Edits to a nanobody against a histidine kinase domain protein

The target was the signal transduction histidine kinase dimerisation/phosphoacceptor domain-containing protein from an Anaerolineales bacterium.

Target sequence, possibly one domain of the protein: MEQPGDGDRFTMSNNNSEGSDNSNKDLLISRWNELSPEEVLSDAFHEIRNPIYQIVGFISMLKDTNLSSDEISRIVNNLFDQAIHSKNIVDSVYDYINTKQK

Starting nanobody (VHH), numbered sequentially along the chain: QVQLQESGGGLEQPGGSLRLSCATSGVTFIVLGIGWYRQAPGKQRELVATFFVGGITFYADFVEGRFTISRDNAKNTVYLQMNGLRPEDTAVYYCHAFVWHRDTRRLAGYWGQGTQVTVSS

In silico complex, binder last:
């Protein structure tokens, strides 16, 4: 689902918790352990698509829009959050592969 | 090609409200972000609000919570609810969409023709 409605909590659960980063990876791995490898691959691509597209969108705004320093700072914070979210998905794929090798 | 059609502008009193809409049409693209910019006479065009794929919204500082951007279930129309209008909100409001064209693998921005918002002083 690429375009959830207003108030989507997906972003809130993933963006602002450095201390829960390993917990989120564990939840993804737990979910993926009940799926086939093909289903895990599909799910991982769906999870990573939105944060990557949001990164592209925010960078395009920085390039093409006259922005205040506060607006730039808020965009940079969003970029960092989406980058970390994308990293966590990649790390979860790596951890999934290592779990299956045990 | 991507076409954008704005509507909903008009004349209002200070403190009043307007709702702008922007419909996209076209084929073979994914909307990464869509929203509004505005331009007053003699000034540069400035961001108002953008709705990004996945549901993240971004508002310019001057909005100060007065405007709300939203999208309907059809995914092809966004709305800007403008409350607490002030004379300085007088401008032409342009819909802008930033899209990914799957067939040509290109990013492109598209602008609507604009809708006038006038708030009396």
């Amino acid at each position: 689902m690429e375009q959830p409605g207003d108030g989507d909590r997906f972003t809130m659960s993933n963006n602002n918790s450095e201390g829960s980063d390993n917990s989120n990876k564990d939840l993804l791995i737990s979910r993926w352990n009940e799926l086939s490898p093909e289903e895990v691959l599909s799910d991982a691509f769906h999870e990573i698509r939105n944060p990557i597209y949001q990164i592209v969108g925010f960078i395009s705004m920085l390039k093409d829009t006259n922005l205040s320093s506060d607006e730039i700072s808020r965009i940079v914070n969003n970029l960092f959050d989406q980058a970390i979210h994308s990293k966590n998905i990649v790390d979860s794929v790596y951890d999934y592969i290592n779990t299956k090798q045990k | 090609q991507v076409q954008l059609q704005e509507s909903g502008g008009g004349l209002e009193q200070p403190g009043g409200s307007l709702r702008l809409s922007c419909a996209t049409s076209g084929v073979t693209f994914i909307v990464l972000g869509i929203g509004w910019y505005r331009q007053a006479p003699g000034k540069q065009r400035e961001l108002v609000a953008t709705f990004f794929v996945g549901g993240i919204t971004f508002y310019a500082d001057f909005v100060e919570g007065r405007f709300t951007i939203s999208r309907d279930n059809a995914k092809n129309t966004v709305y800007l609810q403008m409350n607490g209008l002030r004379p300085e909100d007088t401008a032409v409001y342009y819909c802008h969409a930033f899209v990914w064209h799957r067939d040509t693998r290109r990013l492109a921005g598209y602008w609507g023709q604009g809708t006038q918002v006038t708030v009396s002083s």

All structures and binding outcomes here are computed predictions, not assay measurements.

Round 1 made T50D and G54L in the binder's CDR2, and the variant ranked far worse than the start. Binder T50 had rested against target M61, while binder G54 had only grazed target N50 and Q54. The variant could not be placed reliably, so its contacts were unknown. A charge beside methionine or a bulky replacement for glycine could each have been responsible. The starting design was kept.

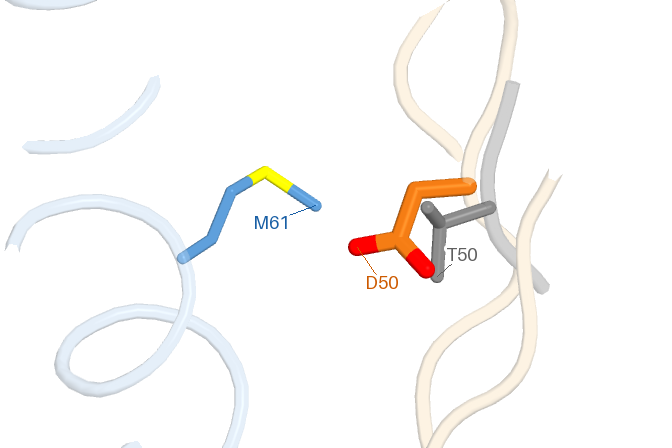
T50D overlaid on the earlier pose near target M61, with the old side chain gray, the new one orange and target residues blue. Dashes in these pictures mark polar contacts in a single prediction; the text follows the consensus of the predictions, so the two can differ.

Round 2 combined V53T, G54R, G55D and F58V and scored far below the start. Binder V53 had lain against target Y53, and binder F58 against target F58, M61, E71, R74 and I75. No dependable pose emerged. Valine probably could not cover that broad patch, though putting charges on both loop glycines may have mattered as much.

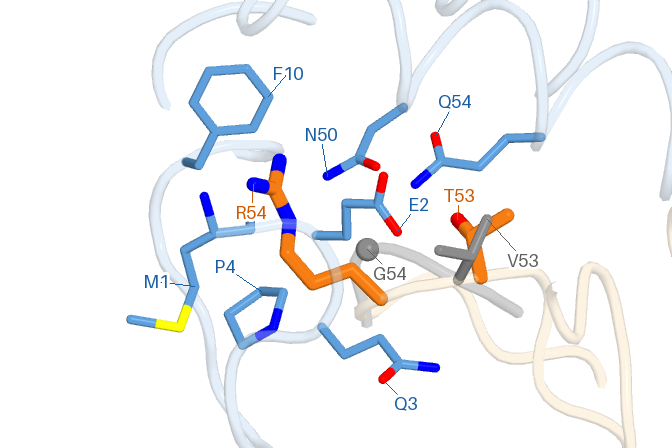
V53T and G54R overlaid on the earlier pose, with target residues including N50 and Q54.

Round 3 tried V53I and W100L, which ranked better and became the best design so far. Like the valine before it, binder I53 touched target Y53 and made a backbone hydrogen bond to target Q54. In CDR3, W100 had made no lasting contact, whereas L100 reached target Y53 in a shifted pose. Better aliphatic packing around that ring was a plausible reason, but neither edit was tested alone.

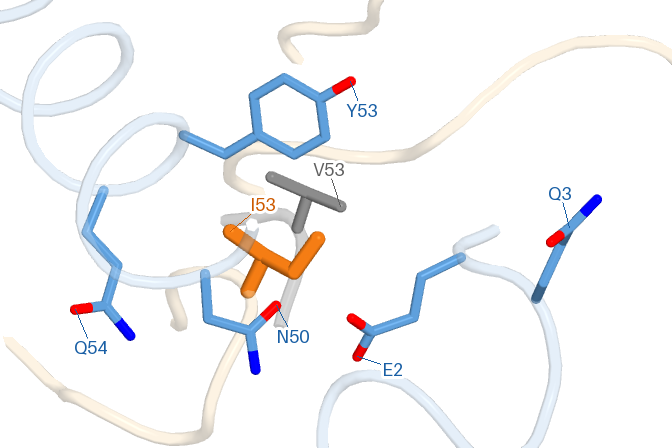
V53I with target residues including N50, Y53 and Q54.

Round 4 added V31F, F58Y, R102I and L107T to that design, and the modelled interaction got much weaker. Binder V31 and R102 had had no stable partners, while binder L107 had touched target V56. The variant had no trustworthy pose. The new hydroxyls at binder positions 58 and 107 may have been poorly suited to largely nonpolar contacts.

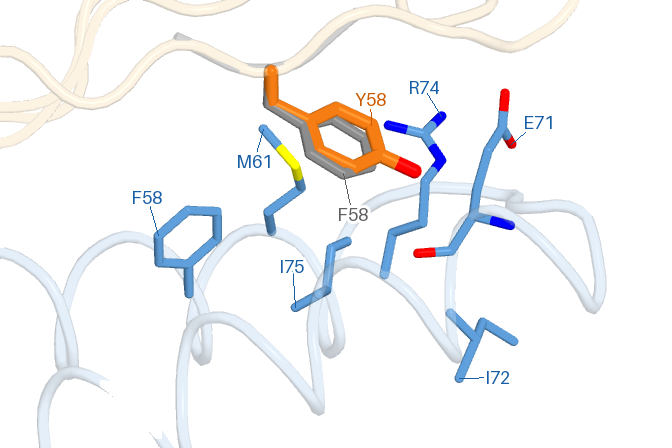
F58Y overlaid on the earlier pose, with target residues including F58, M61 and I75.

In round 5, G55L and F98L scored far below the best design so far. Binder G55 had brushed target Q54, and binder F98 had leaned on target S60. With no reliable placement for the variant, crowding at the glycine could not be distinguished from loss of the aromatic ring.

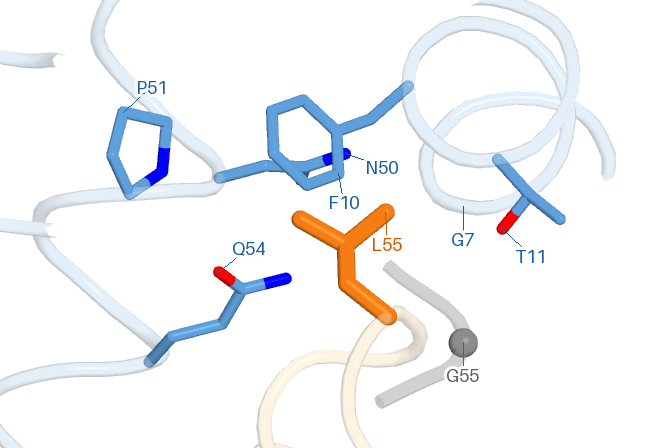
G55L overlaid on the earlier pose, with target residues including N50, P51 and Q54.

Round 6 brought in L32N, F52Y, I53R and G54I and ranked far worse. Binder L32 had covered target Y53 and V56, binder I53 had shared target Y53, and binder F52 had lain over target G57, F58 and M61. The model settled on no convincing arrangement. Making these hydrophobic side chains more polar probably undermined their packing, and the lost glycine was another suspect.

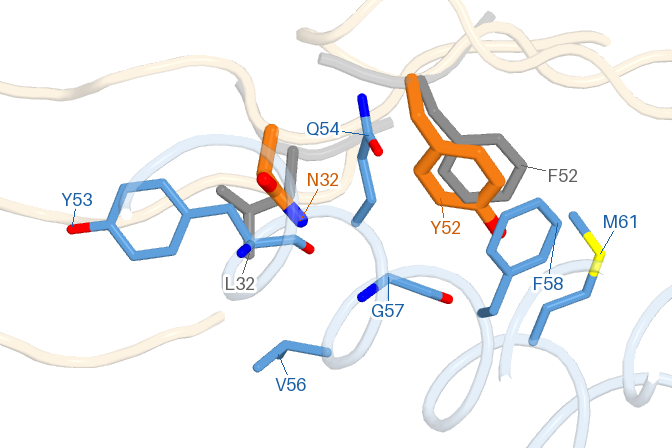
F52Y and L32N overlaid on the earlier pose, with target residues including Y53, V56, G57 and M61.

With V31R, F51Y, G55N and Y59W in round 7, the modelled interaction became much weaker. Binder positions 31 and 51 still made no steady contact, and N55 lost the glycine's faint touch on target Q54. Binder W59 kept the backbone hydrogen bond to target R74. The pose shifted, with binder L32 leaving target V56 and binder F98 meeting target V56 and G57. These modest changes did not explain so large a drop.

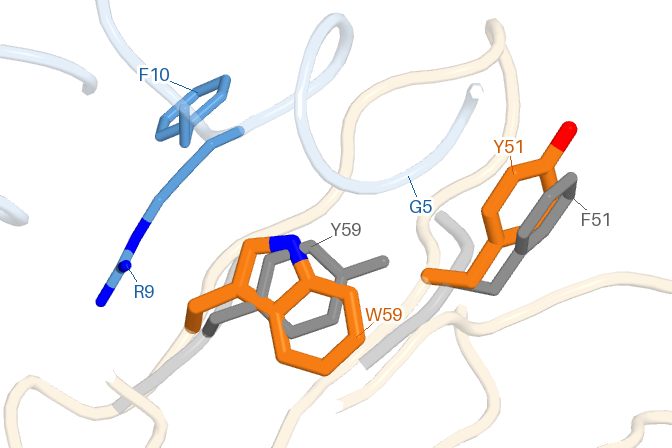
Y59W and F51Y with target G5, R9 and F10, the old binder overlaid on the new pose.

Round 8 tested F29I, T50F, I56S and F98H, which together ranked far worse. Binder F29 had made no regular contact, but T50, I56 and F98 had all touched the target, I56 at target Q54 and F58. The variant's position was too uncertain to read. Phenylalanine may have been too large beside target M61, and serine and histidine may have given up useful packing.

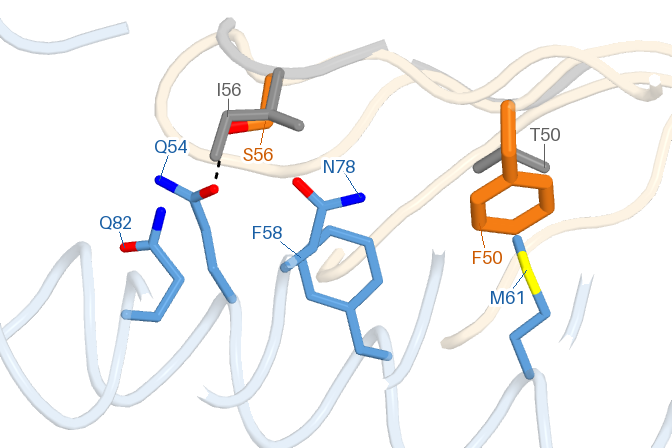
I56S and T50F with target Q54, F58, M61, N78 and Q82.

Round 9 paired F52Y with G54Q and scored far below the best design so far. Again there was no credible pose. The ring of binder F52 had sat over target G57, where the absence of a side chain lets a partner approach the helix closely. Such a fit might leave little room for a hydroxyl, although glutamine at binder position 54 could equally have disturbed the loop.

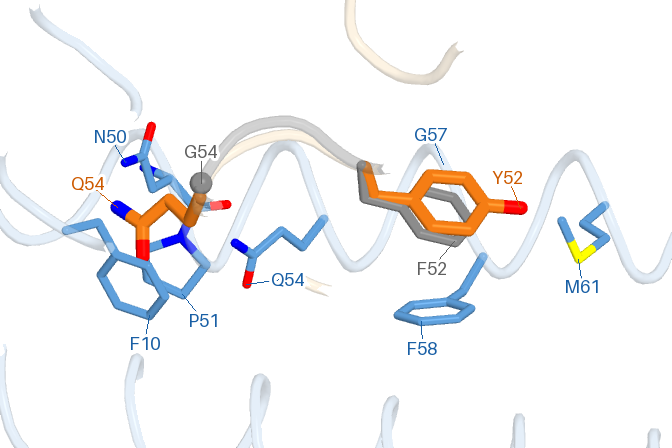
G54Q and F52Y overlaid on the earlier pose, with target residues including N50, Q54, G57 and M61.

The edits in round 10 were F58Y and L107S, and the design ranked far worse. As in round 4, no reliable complex formed after polarity was added to both the binder ring facing target M61 and I75 and the binder residue facing target V56. Burying a hydroxyl without a partner is costly, which could have applied at either site.

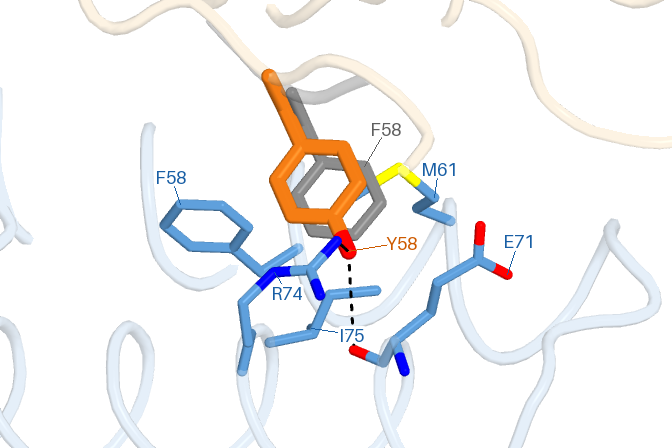
Binder F58Y with target F58, M61, E71, R74 and I75.

Round 11 placed F29Y and L32W in CDR1, and the modelled interaction weakened sharply. Binder position 29 still had no steady partner, and W32 kept the leucine's contacts with target Y53 and V56. Binder F98 gained target V56, but binder T50, L100 and L107 lost target M61, Y53 and V56, respectively. The large indole seemed to hold its place at the expense of other packing.

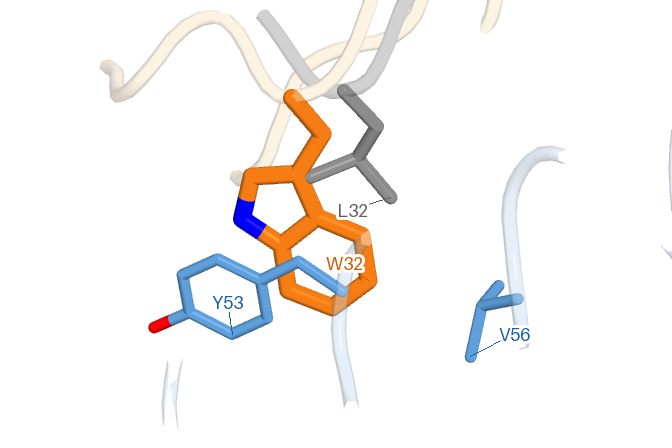
L32W with target Y53 and V56.

Round 12, with L32I and F58L, ranked worse. Binder I32 kept target Y53 but lost V56, and binder L58 retained only target I75 from the phenylalanine's broad patch. As the pose moved, binder I56 left target Q54, binder I53 gained target N50, and binder F98 gained target V56 and G57. Both edits preserved hydrophobicity, suggesting that size and shape mattered too.

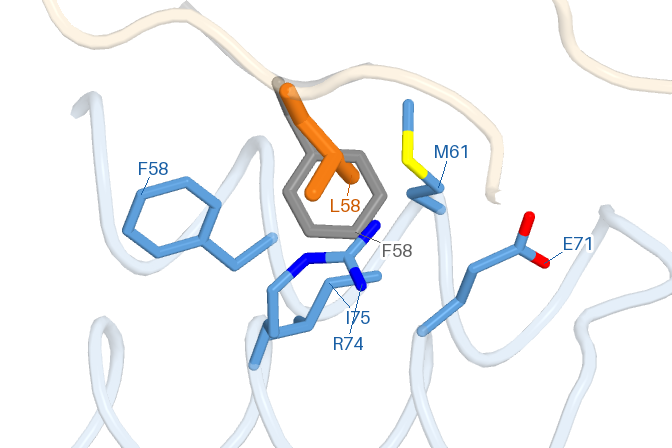
Binder F58L with target F58, M61, E71, R74 and I75.

Round 13 introduced T50D and G55D and scored far below the best design so far. The binder adopted a different pose, in which D50 formed a salt bridge with target R49 and a hydrogen bond with target Y53, replacing the threonine's contact with target M61. Binder D55 found no steady partner. The new polar bonds apparently did not make up for leaving the original arrangement.

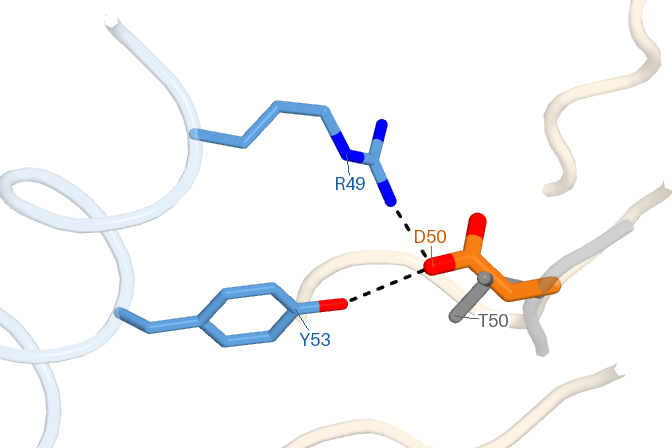
T50D with target R49 and Y53, the old binder overlaid on the new pose.

In round 14, I34L and L100R made the modelled interaction weaker. Binder position 34 had no lasting contact either way. Binder R100 still lay against target Y53 and added a hydrogen bond to it, but binder L32 and L107 both lost target V56, while binder F98 picked up target V56 and G57. The added bond may have been worth less than the leucine packing that disappeared.

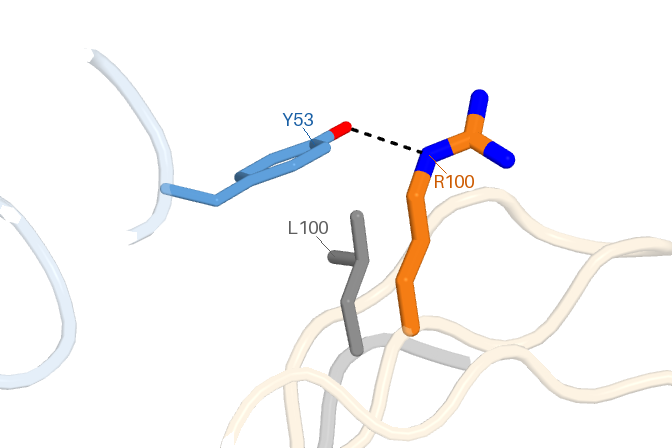
L100R with target Y53.

Round 15 made V31L, I34L, F52N and G54Y, and the result ranked far worse. Binder positions 31 and 34 had not steadily engaged the target, so the CDR2 edits were likelier causes. Asparagine removed the ring over target G57, F58 and M61, and tyrosine added bulk near target N50 and Q54. No dependable pose was available to check either idea.

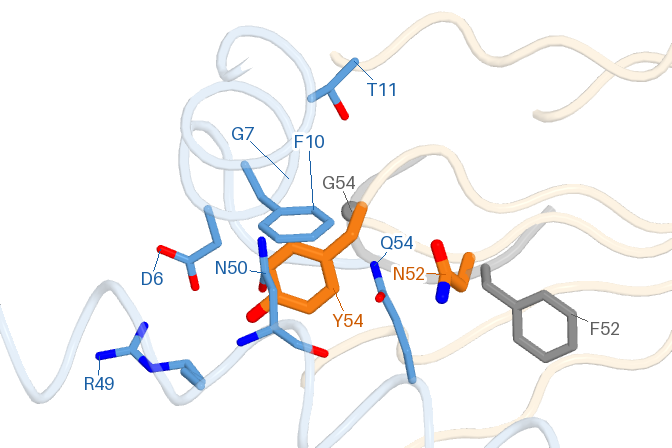
G54Y and F52N overlaid on the earlier pose, with target residues including R49, N50 and Q54.

Round 16 used G54R and F58E and scored far below the best design so far, still the one from round 3. The variant could not be positioned with confidence. Glutamate might in principle pair with target R74, but it would be a poor substitute for a ring against target F58, M61 and I75. The replacement of binder G54 again confounded the reading.

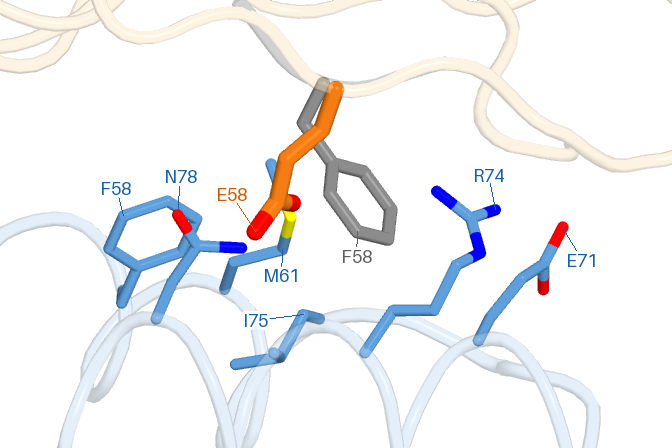
Binder F58E overlaid on the earlier pose, with target residues including F58, M61, R74 and I75.

Round 17 combined G33S, I56N, F98L and H101P, and the modelled interaction got stronger. All four edits were carried forward. Where binder I56 had packed against target Q54 and F58, N56 hydrogen-bonded to target Q54 and N78, plausibly because an amide suits those two amide side chains. Binder L98 only skimmed target G57 and S60, and positions 33 and 101 remained without steady contacts. Binder F52 gained target Q54 and binder I53 gained target N50, while binder Y37 lost its hydrogen bond to target T65.

I56N offered the most visible explanation, but it was not isolated, and serine or proline could have helped by shaping the loops. The tolerance of F98L here also pointed to G55L as the likelier problem in round 5.

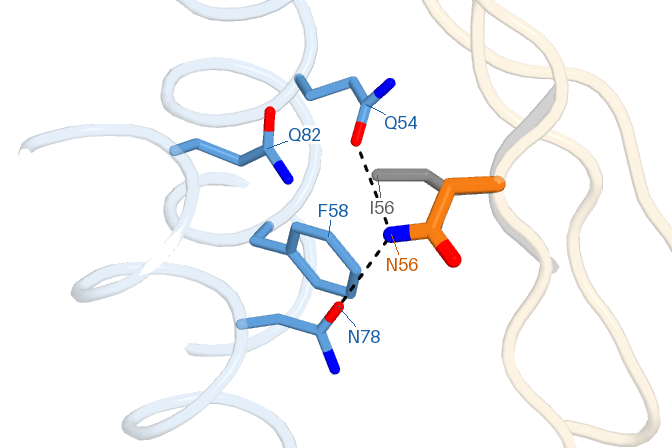
I56N with target Q54, F58, N78 and Q82.

Round 18 applied F52E and G54H to the updated design and ranked far worse. Binder F52 had by then spanned target Q54, G57, F58 and M61, and binder G54 still grazed target N50 and Q54. No convincing pose remained. Charge on a largely nonpolar patch, bulk at the glycine, or both could have accounted for this.

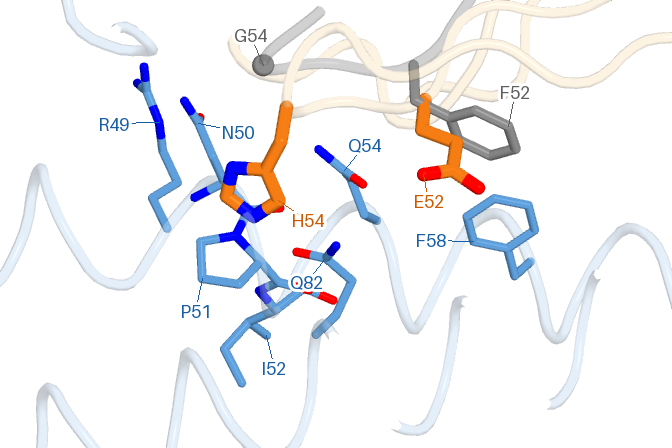
F52E and G54H overlaid on the earlier pose, with target residues including N50, Q54 and F58.

Round 19 tried I34V and G109H, which scored about level with the best design so far and were not kept. Binder position 34 still had no stable partner, whereas H109 made a new hydrogen bond to target D64. Binder Y37 regained its bond to target T65, and binder I53 lost target N50. The gains and loss may have cancelled, or the added bonds may have contributed little.

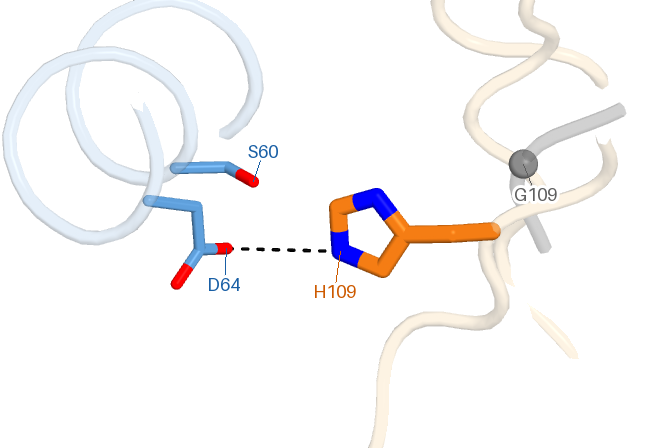
G109H with target S60 and D64.

The best design overall came from round 17 and carried G33S, V53I, I56N, F98L, W100L and H101P. It ranked far better than the start, and its interface was predicted with moderate confidence.

Final sequence: QVQLQESGGGLEQPGGSLRLSCATSGVTFIVLSIGWYRQAPGKQRELVATFFIGGNTFYADFVEGRFTISRDNAKNTVYLQMNGLRPEDTAVYYCHALVLPRDTRRLAGYWGQGTQVTVSS

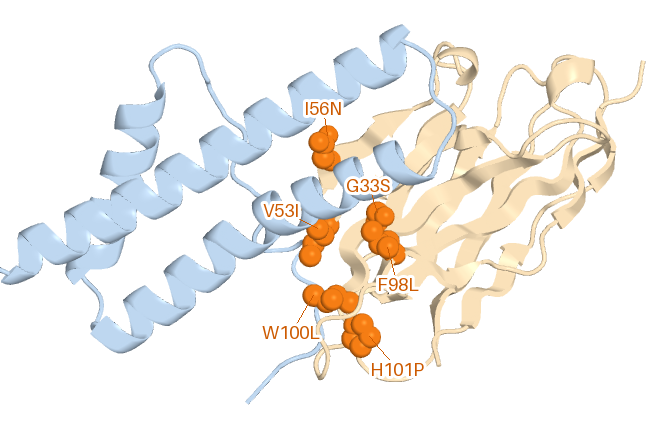
The whole final complex, with the target pale blue, the binder pale orange and side chains that differ from the start as orange spheres.

The predictions favored a binder whose CDR2 laid two phenylalanines on the target's helical surface: F52 over target Q54, G57, F58 and M61, and F58 across target F58, M61, E71, R74 and I75. Binder L47 and the small, uncharged T50 completed the packing around target M61. Around target Y53 and V56, they favored medium-sized aliphatic side chains, supplied by binder I30, L32, I53, L100 and L107.

Polar groups fitted where the target offered partners, notably binder N56 beside target Q54 and N78. Binder Y59 made a backbone hydrogen bond to target R74. In the binder's framework, D61 formed a salt bridge with target R74 and a hydrogen bond with target S68, despite lying near the acidic target D70 and E71. Binder Q44 bonded to target N66, and binder R71 paired with target D6. These framework positions were never edited, so their importance was untested.

The predictions also favored keeping binder G54 and G55. Every variant that replaced either ranked far worse, perhaps because the loop needed glycine's small size or backbone freedom, although other edits were always present. With the same caveat, they argued against replacing binder F52 or F58, putting charge or bulk at position 50, reshaping L32, making L107 polar, or accepting a new hydrogen bond or salt bridge at the cost of packing around target Y53, V56 and M61.